# Mutating a minibinder against Alba

The target is the DNA/RNA-binding protein Alba from Thermoprotei.

Target sequence: MMVEAKECQDNVVYVGKKFYMRYVAALLMKFNYFKCSKVIVKARGKAISKAIHATKVFIDTFNNDVRYGNINLGSMNIDIEGRRFRLSTIEIELLRF

Starting binder sequence: MEEEKEERYAREEELVRFIERELEKRLEKIEKIAKKRGLSDDEIEKLFMVALKAIYEIIKKVEKKKE

Predicted structure:
Amino acid sequence: MMVEAKECQDNVVYVGKKFYMRYVAALLMKFNYFKCSKVIVKARGKAISKAIHATKVFIDTFNNDVRYGNINLGSMNIDIEGRRFRLSTIEIELLRF
Amino acid sequence: MEEEKEERYAREEELVRFIERELEKRLEKIEKIAKKRGLSDDEIEKLFMVALKAIYEIIKKVEKKKE
């Protein structure tokens, strides 16, 4: 069923434990169905490699007019059952002009 | 006028969330079925690629009709 696209309402994609093509699908919808001109892809820890892969596959396969913008690297502390862990973080800006 | 515009906006936002949720459910179902059938990770990736390319083409066809 085809539905008329709206303005971009939510331009963030969090990459987690799902199969990476699920995130490629999300990017496809954000840019092509919901007409976002900017999407922020966020990931931490093990998901960072998956985020890089998913964004590149998406650009190469569907929207090669999308470019990488700012890429913010960082770290964060999380508490799991009373223990503190430090994870790397990434925020990847995707832009379509 | 503003009440109608606000209700229309709320319905459209709700529809967007529904579409995203439905797509997510169907992709998850496809992945689970493929794994139960013994497909390899490479075969599942190929299935997803076919499905996503089909979705992309449908979206582009709808855009052309509106122009």

All structures and mutation effects described here come from computation, with no experimental measurement.

## L52I

With the starting binder as the template, what happens when L52 becomes its isomer, isoleucine? Computed binding goes down sharply. L52, on the binder's second helix, rests against the target's V24, A25 and F62, while the mutant cannot be placed reliably. Isoleucine branches closer to the backbone, a shape that this template may struggle to accommodate.

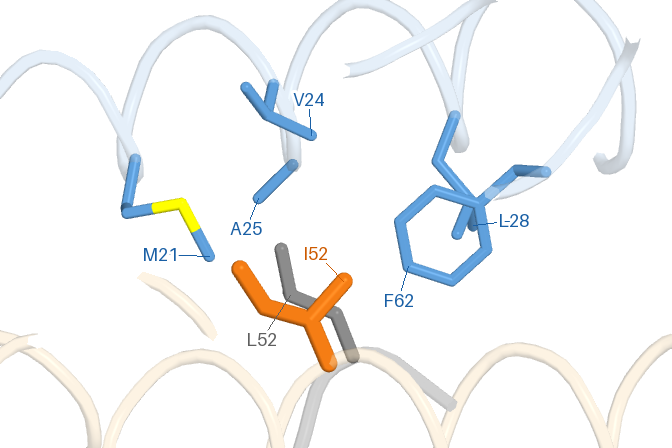
L52I near the target's V24, A25 and F62, with the old side chain gray, the new one orange and target residues blue. These views use one predicted model apiece and draw its polar contacts as dashes; the description keeps to bonds found in a majority of the models.

## E12Q/I55L

How does the pair E12Q/I55L fare? Computed binding stays about level. Binder position 12 has no lasting contact with Alba either way. Leucine at 55 settles against the target's L28 and M29, which isoleucine only grazes, but the closer contact brings no net gain.

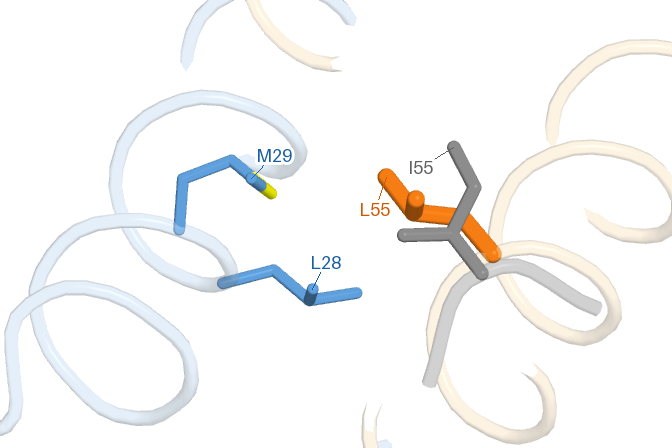
I55L beside the target's L28 and M29.

## L52M

Does a flexible methionine suit position 52? It sends computed binding far down. M52 keeps leucine's contacts with the target's V24, A25 and F62 and also reaches L28, so the contacts alone do not explain the loss.

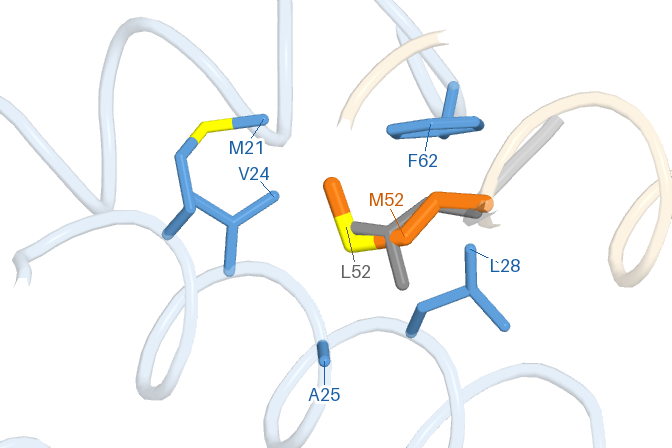
L52M among the target's V24, A25, L28 and F62.

## E20H/E31G

What if two glutamates on the first helix become histidine and glycine? Computed binding drops steeply, and no dependable complex emerges. In the template, E20 forms a salt bridge with the target's K30, and E31 with its R22. Losing these charges could matter, as could glycine's tendency to loosen a helix, but the pair does not separate the causes.

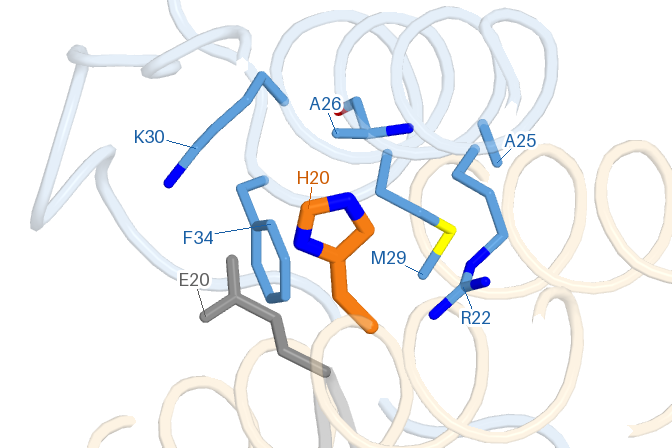
E20H overlaid on the template's pose, near the target's M29, K30 and F34.

## E20K/E45R

What comes of reversing the charges at positions 20 and 45? Computed binding goes up. K20 trades glutamate's contacts with the target's K30 and F34 for M29 and Y33. R45 gives up a hydrogen bond to the target's Y20 but lies against both Y20 and M21. The long hydrocarbon stems of lysine and arginine may suit these nonpolar surfaces.

Elsewhere, the binder's V16 shifts from Alba's F34 to Y33, L27 meets Alba's R22, and D41 meets Alba's F19, while E24 loses its salt bridge to Alba's K18. Neither mutation can take sole credit, and both enter the template.

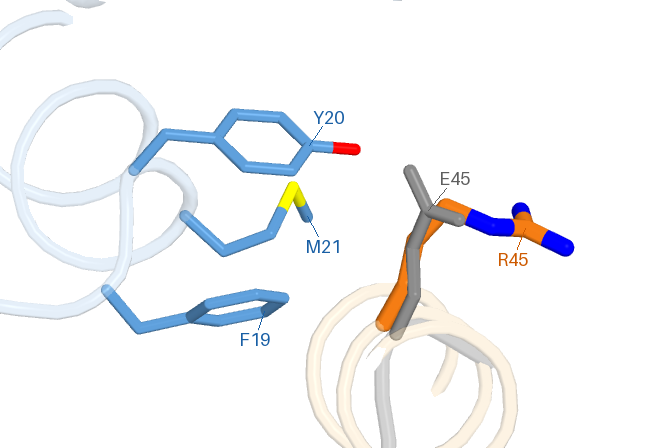
E45R beside the target's F19, Y20 and M21.

## L23I/L27N

Can isoleucine and asparagine stand in for two leucines on the first helix? Computed binding goes down a long way. L23 touches the target's M29 and L27 its R22, whereas the mutant's position on Alba is uncertain. Both replacements favor helices less than leucine, and asparagine also removes nonpolar surface, so either could contribute.

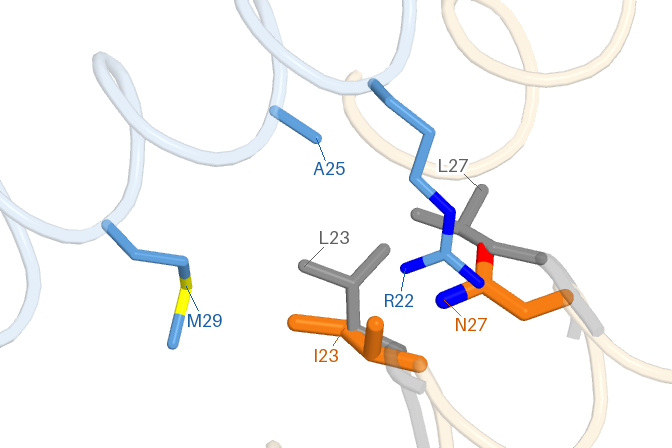
L23I/L27N overlaid on the template's pose, with the target's R22, A25 and M29.

## I44Q

How does polar glutamine do in place of I44? Up goes computed binding, and I44Q joins the template. Both side chains lie against F19 in a target loop, so the contacts leave the gain unexplained. Possibly glutamine covers the ring with its stem while leaving its amide in water.

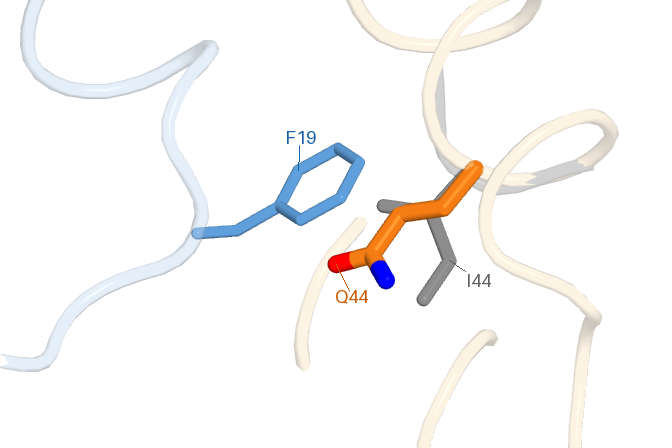
I44Q next to the target's F19.

## L27H/E63D

What follows from histidine at 27 and a shorter acid at 63? The result is a large fall in computed binding, with no trustworthy placement of the binder. In the template, L27 leans on the target's R22, and E63 forms a salt bridge with its K35. Histidine may fit poorly beside arginine, or aspartate may fall short of the lysine.

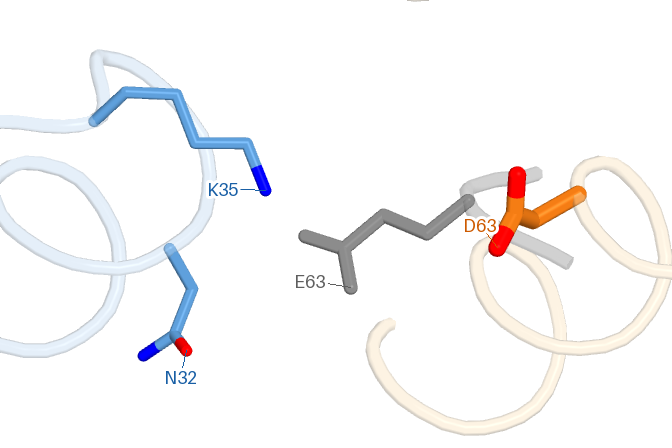
E63D overlaid on the template's pose, near the target's N32 and K35.

## E28Y/I59A

Suppose position 28 grows to tyrosine while 59 shrinks to alanine: what then? Computed binding goes down heavily. E28 only brushes the target's R22, while I59 sits against its N32, and the mutant has no clear bound arrangement. Alanine could leave a gap or tyrosine could crowd its neighbors.

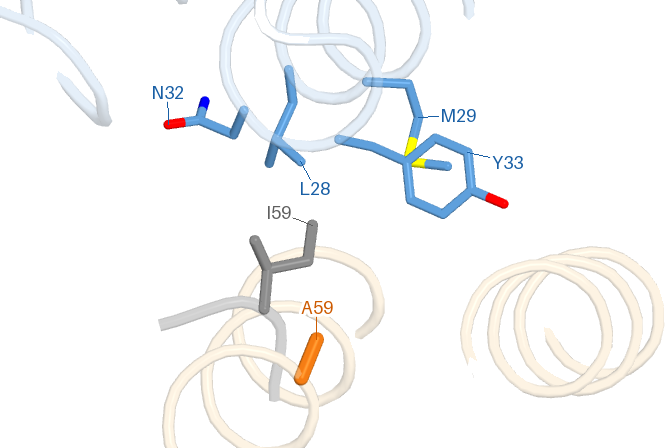
I59A overlaid on the template's pose, with the target's L28, M29, N32 and Y33.

## E31Q

Does it matter if E31 keeps its size but loses its charge? Computed binding plunges, and the complex can no longer be modelled with confidence. E31 forms a salt bridge with the target's R22, which neutral glutamine cannot do. This single mutation suggests that the negative charge helps to anchor the first helix.

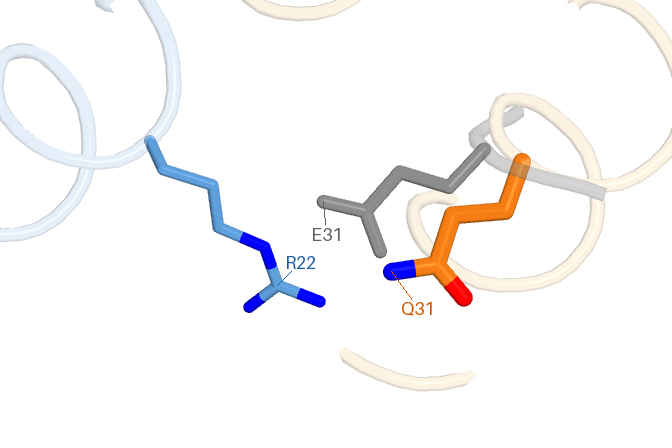
E31Q overlaid on the template's pose, beside the target's R22.

## V16L/L23F

What do larger nonpolar side chains do at 16 and 23? Together they take computed binding up, and this design becomes the template. L16 retains valine's contacts with the target's K6 and Y33, including a backbone hydrogen bond with Y33. F23 keeps the target's M29 and extends to A25, perhaps filling space above that small residue. The binder's L52 also gains Alba's L28, while I19 loses Alba's Y33 and E24 loses a salt bridge to Alba's R22. Each mutation's share of the gain is unknown.

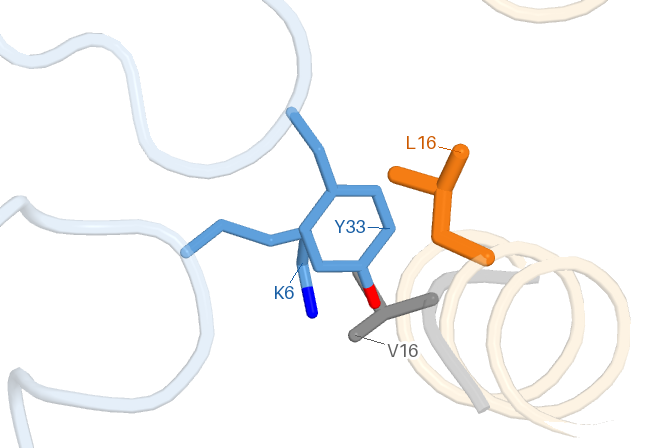
V16L beside the target's K6 and Y33.

## Y56N/E67Q

How does the template respond to amides at 56 and 67? Computed binding hardly moves, so neither is kept. Y56 touches the target's L28, N32 and F62 and hydrogen-bonds to the backbone of F62. The smaller N56 still meets L28 and F62 and hydrogen-bonds to N32 instead, which may compensate. Position 67, at the binder's tip, has no persistent partner in either form.

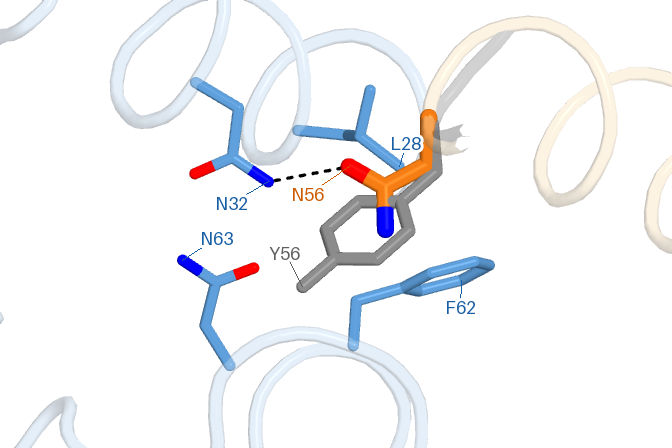
Y56N among the target's L28, N32, F62 and N63.

## L52I/Y56N

What does L52I do in the current template, alongside Y56N? Computed binding holds steady, and the template stays. I52 retains the target's V24, A25, L28 and F62. N56 touches Alba's L28 and hydrogen-bonds to its N32 but loses F62, while the binder's L27 gains Alba's A25. The earlier cost of L52I therefore seems to depend on the surrounding sequence.

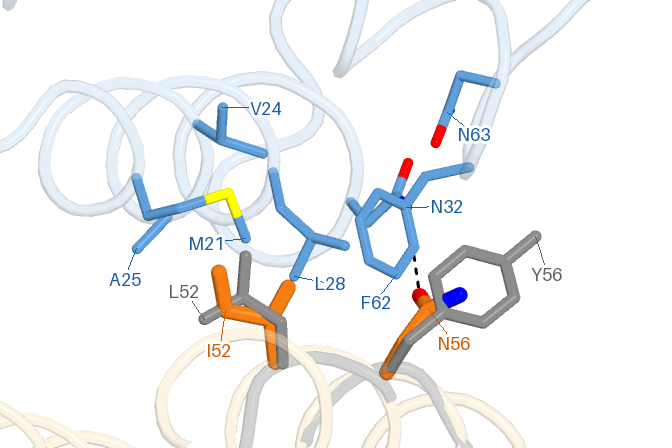
L52I/Y56N with the target's V24, A25, L28, N32 and F62.

## K65A

Does trimming K65 to alanine make a difference? Computed binding is essentially unchanged, and the mutation is set aside. Neither side chain engages Alba consistently from this spot near the end of the second helix, which probably explains the tolerance.

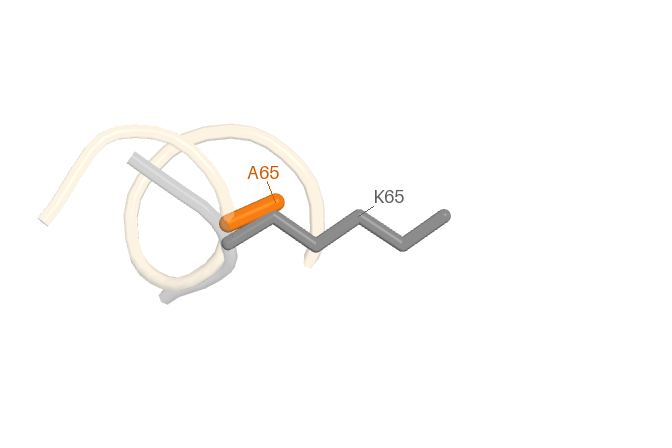
K65A, with no target residue near enough to be drawn.

## K25A/R45E

What if the binder's K25 becomes alanine and position 45 returns to glutamate? Computed binding remains about the same, leaving the template as it is. Binder position 25 has no stable contact before or after. R45 lies against the target's F19 and M21, whereas E45 touches F19 and Y20 and hydrogen-bonds to Y20. Either charge appears able to find a workable arrangement here.

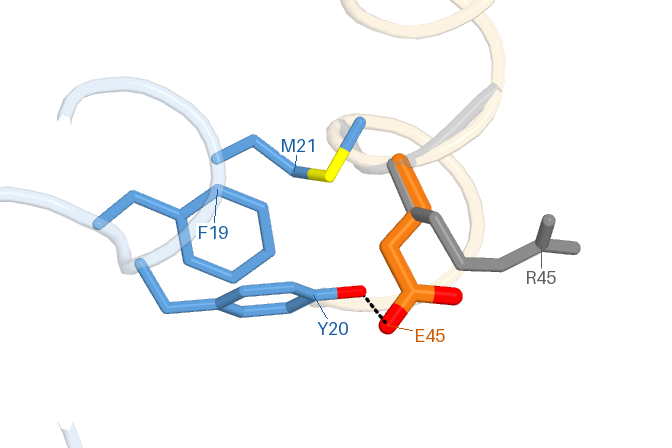
R45E near the target's F19, Y20 and M21.

## D41I

How does nonpolar isoleucine fare in place of D41? Computed binding goes down markedly. D41 rests against the target's F19, but the mutant finds no convincing position on Alba. Aspartate often stabilizes the start of a helix, so its role at the beginning of the second helix may outweigh any benefit of a greasier partner for the ring.

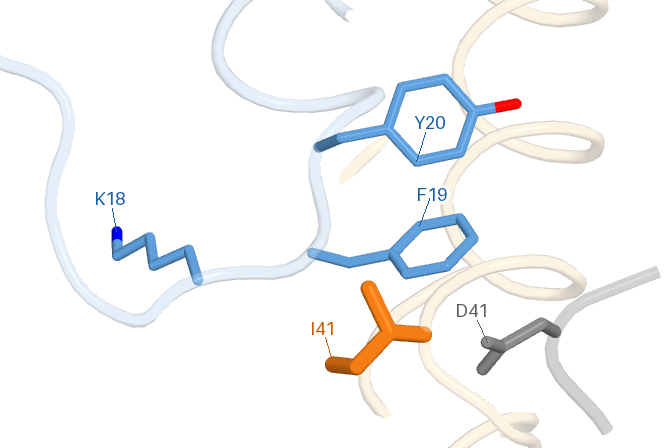
D41I overlaid on the template's pose, near the target's K18, F19 and Y20.

## R45E/I55F

What happens when R45E comes with an aromatic ring at 55? There is no real change in computed binding, and neither mutation is carried forward. E45 again trades the target's M21 for Y20. F55 reaches beyond Alba's L28 to M29 and Y33, but the binder's L16 and I59 lose their hold on Y33. The new contacts may simply replace old ones.

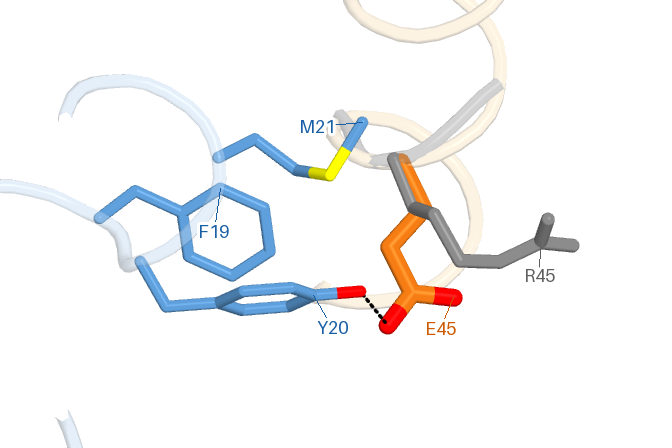
R45E alongside the target's F19, Y20 and M21.

## E31D/K53F

How do aspartate at 31 and phenylalanine at 53 compare with the template? Computed binding comes out about even, so the template stands. D31 preserves the salt bridge to the target's R22, which, set beside E31Q, suggests that charge matters more than length. F53 adds Alba's T61 to lysine's contact with F62, and the binder's L27 gains Alba's A25, without a net benefit.

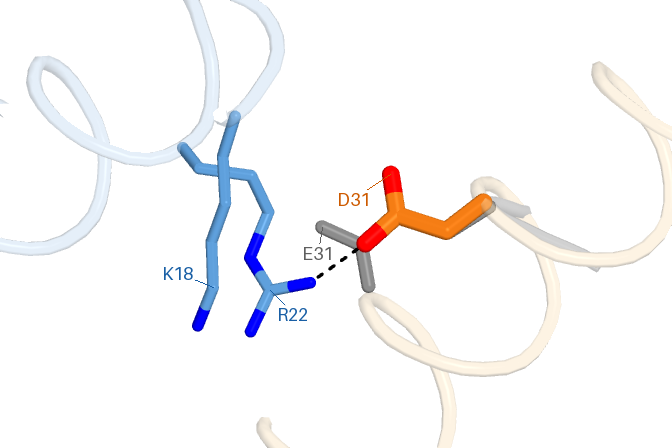
E31D near the target's K18 and R22.

## R45E/K53F

And what does K53F do when paired with R45E? Computed binding stays flat, and the pair is not adopted. E45 exchanges the target's M21 for contact and a hydrogen bond with Y20, while F53 again spans Alba's T61 and F62. Touching more of the target does not by itself improve a design.

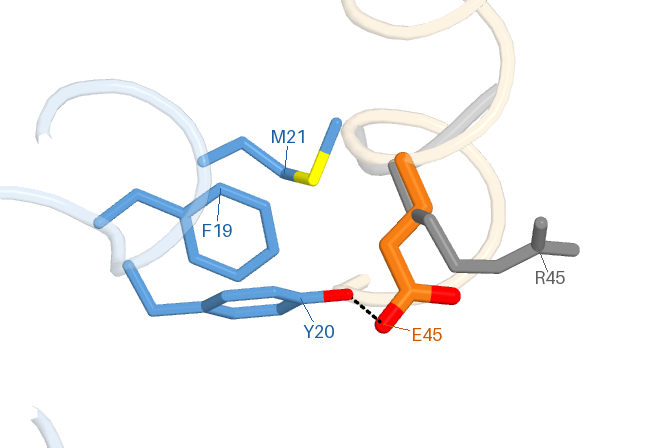
R45E with the target's F19, Y20 and M21.

## V16L/E20K/L23F/I44Q/E45R

The best design carries these five mutations, and its computed binding is far above that of the starting binder.

Final binder sequence: MEEEKEERYAREEELLRFIKREFEKRLEKIEKIAKKRGLSDDEQRKLFMVALKAIYEIIKKVEKKKE

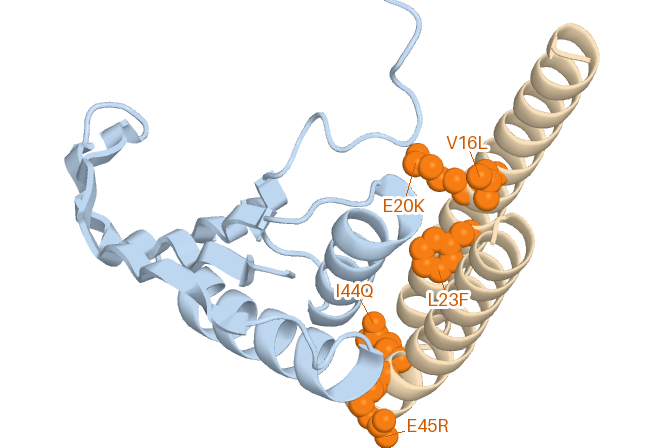
The whole final complex, with Alba pale blue, the binder pale orange and the side chains that differ from the start as orange spheres.

## What Alba wants from a binder

The predictions favor two helices that lay large, mostly nonpolar side chains across Alba's helical face. The binder's F23, F48, M49, L52, I55 and Y56 together cover the target's M21, V24, A25, L28, M29 and F62. Alba's Y33 is flanked by the binder's L16, K20 and I59, all with substantial aliphatic surface. Leucine is the safest choice at 52, where methionine is costly in the starting binder and isoleucine is tolerated only in a later context.

Around this core, the predictions favor an acid at binder position 31 to pair with the target's R22, and aspartate at 41 and glutamine at 44 beside its F19. The binder's E63 pairs with Alba's K35, although its contribution is never isolated. Position 45 accepts arginine or glutamate and 56 accepts asparagine, while designs with phenylalanine at 53 or 55 gain nothing overall.

The clearest changes to avoid are neutralizing position 31 and putting isoleucine at 41. Paired mutations also advise caution with polar residues at 27, isoleucine at 23, and shorter side chains at 59 or 63.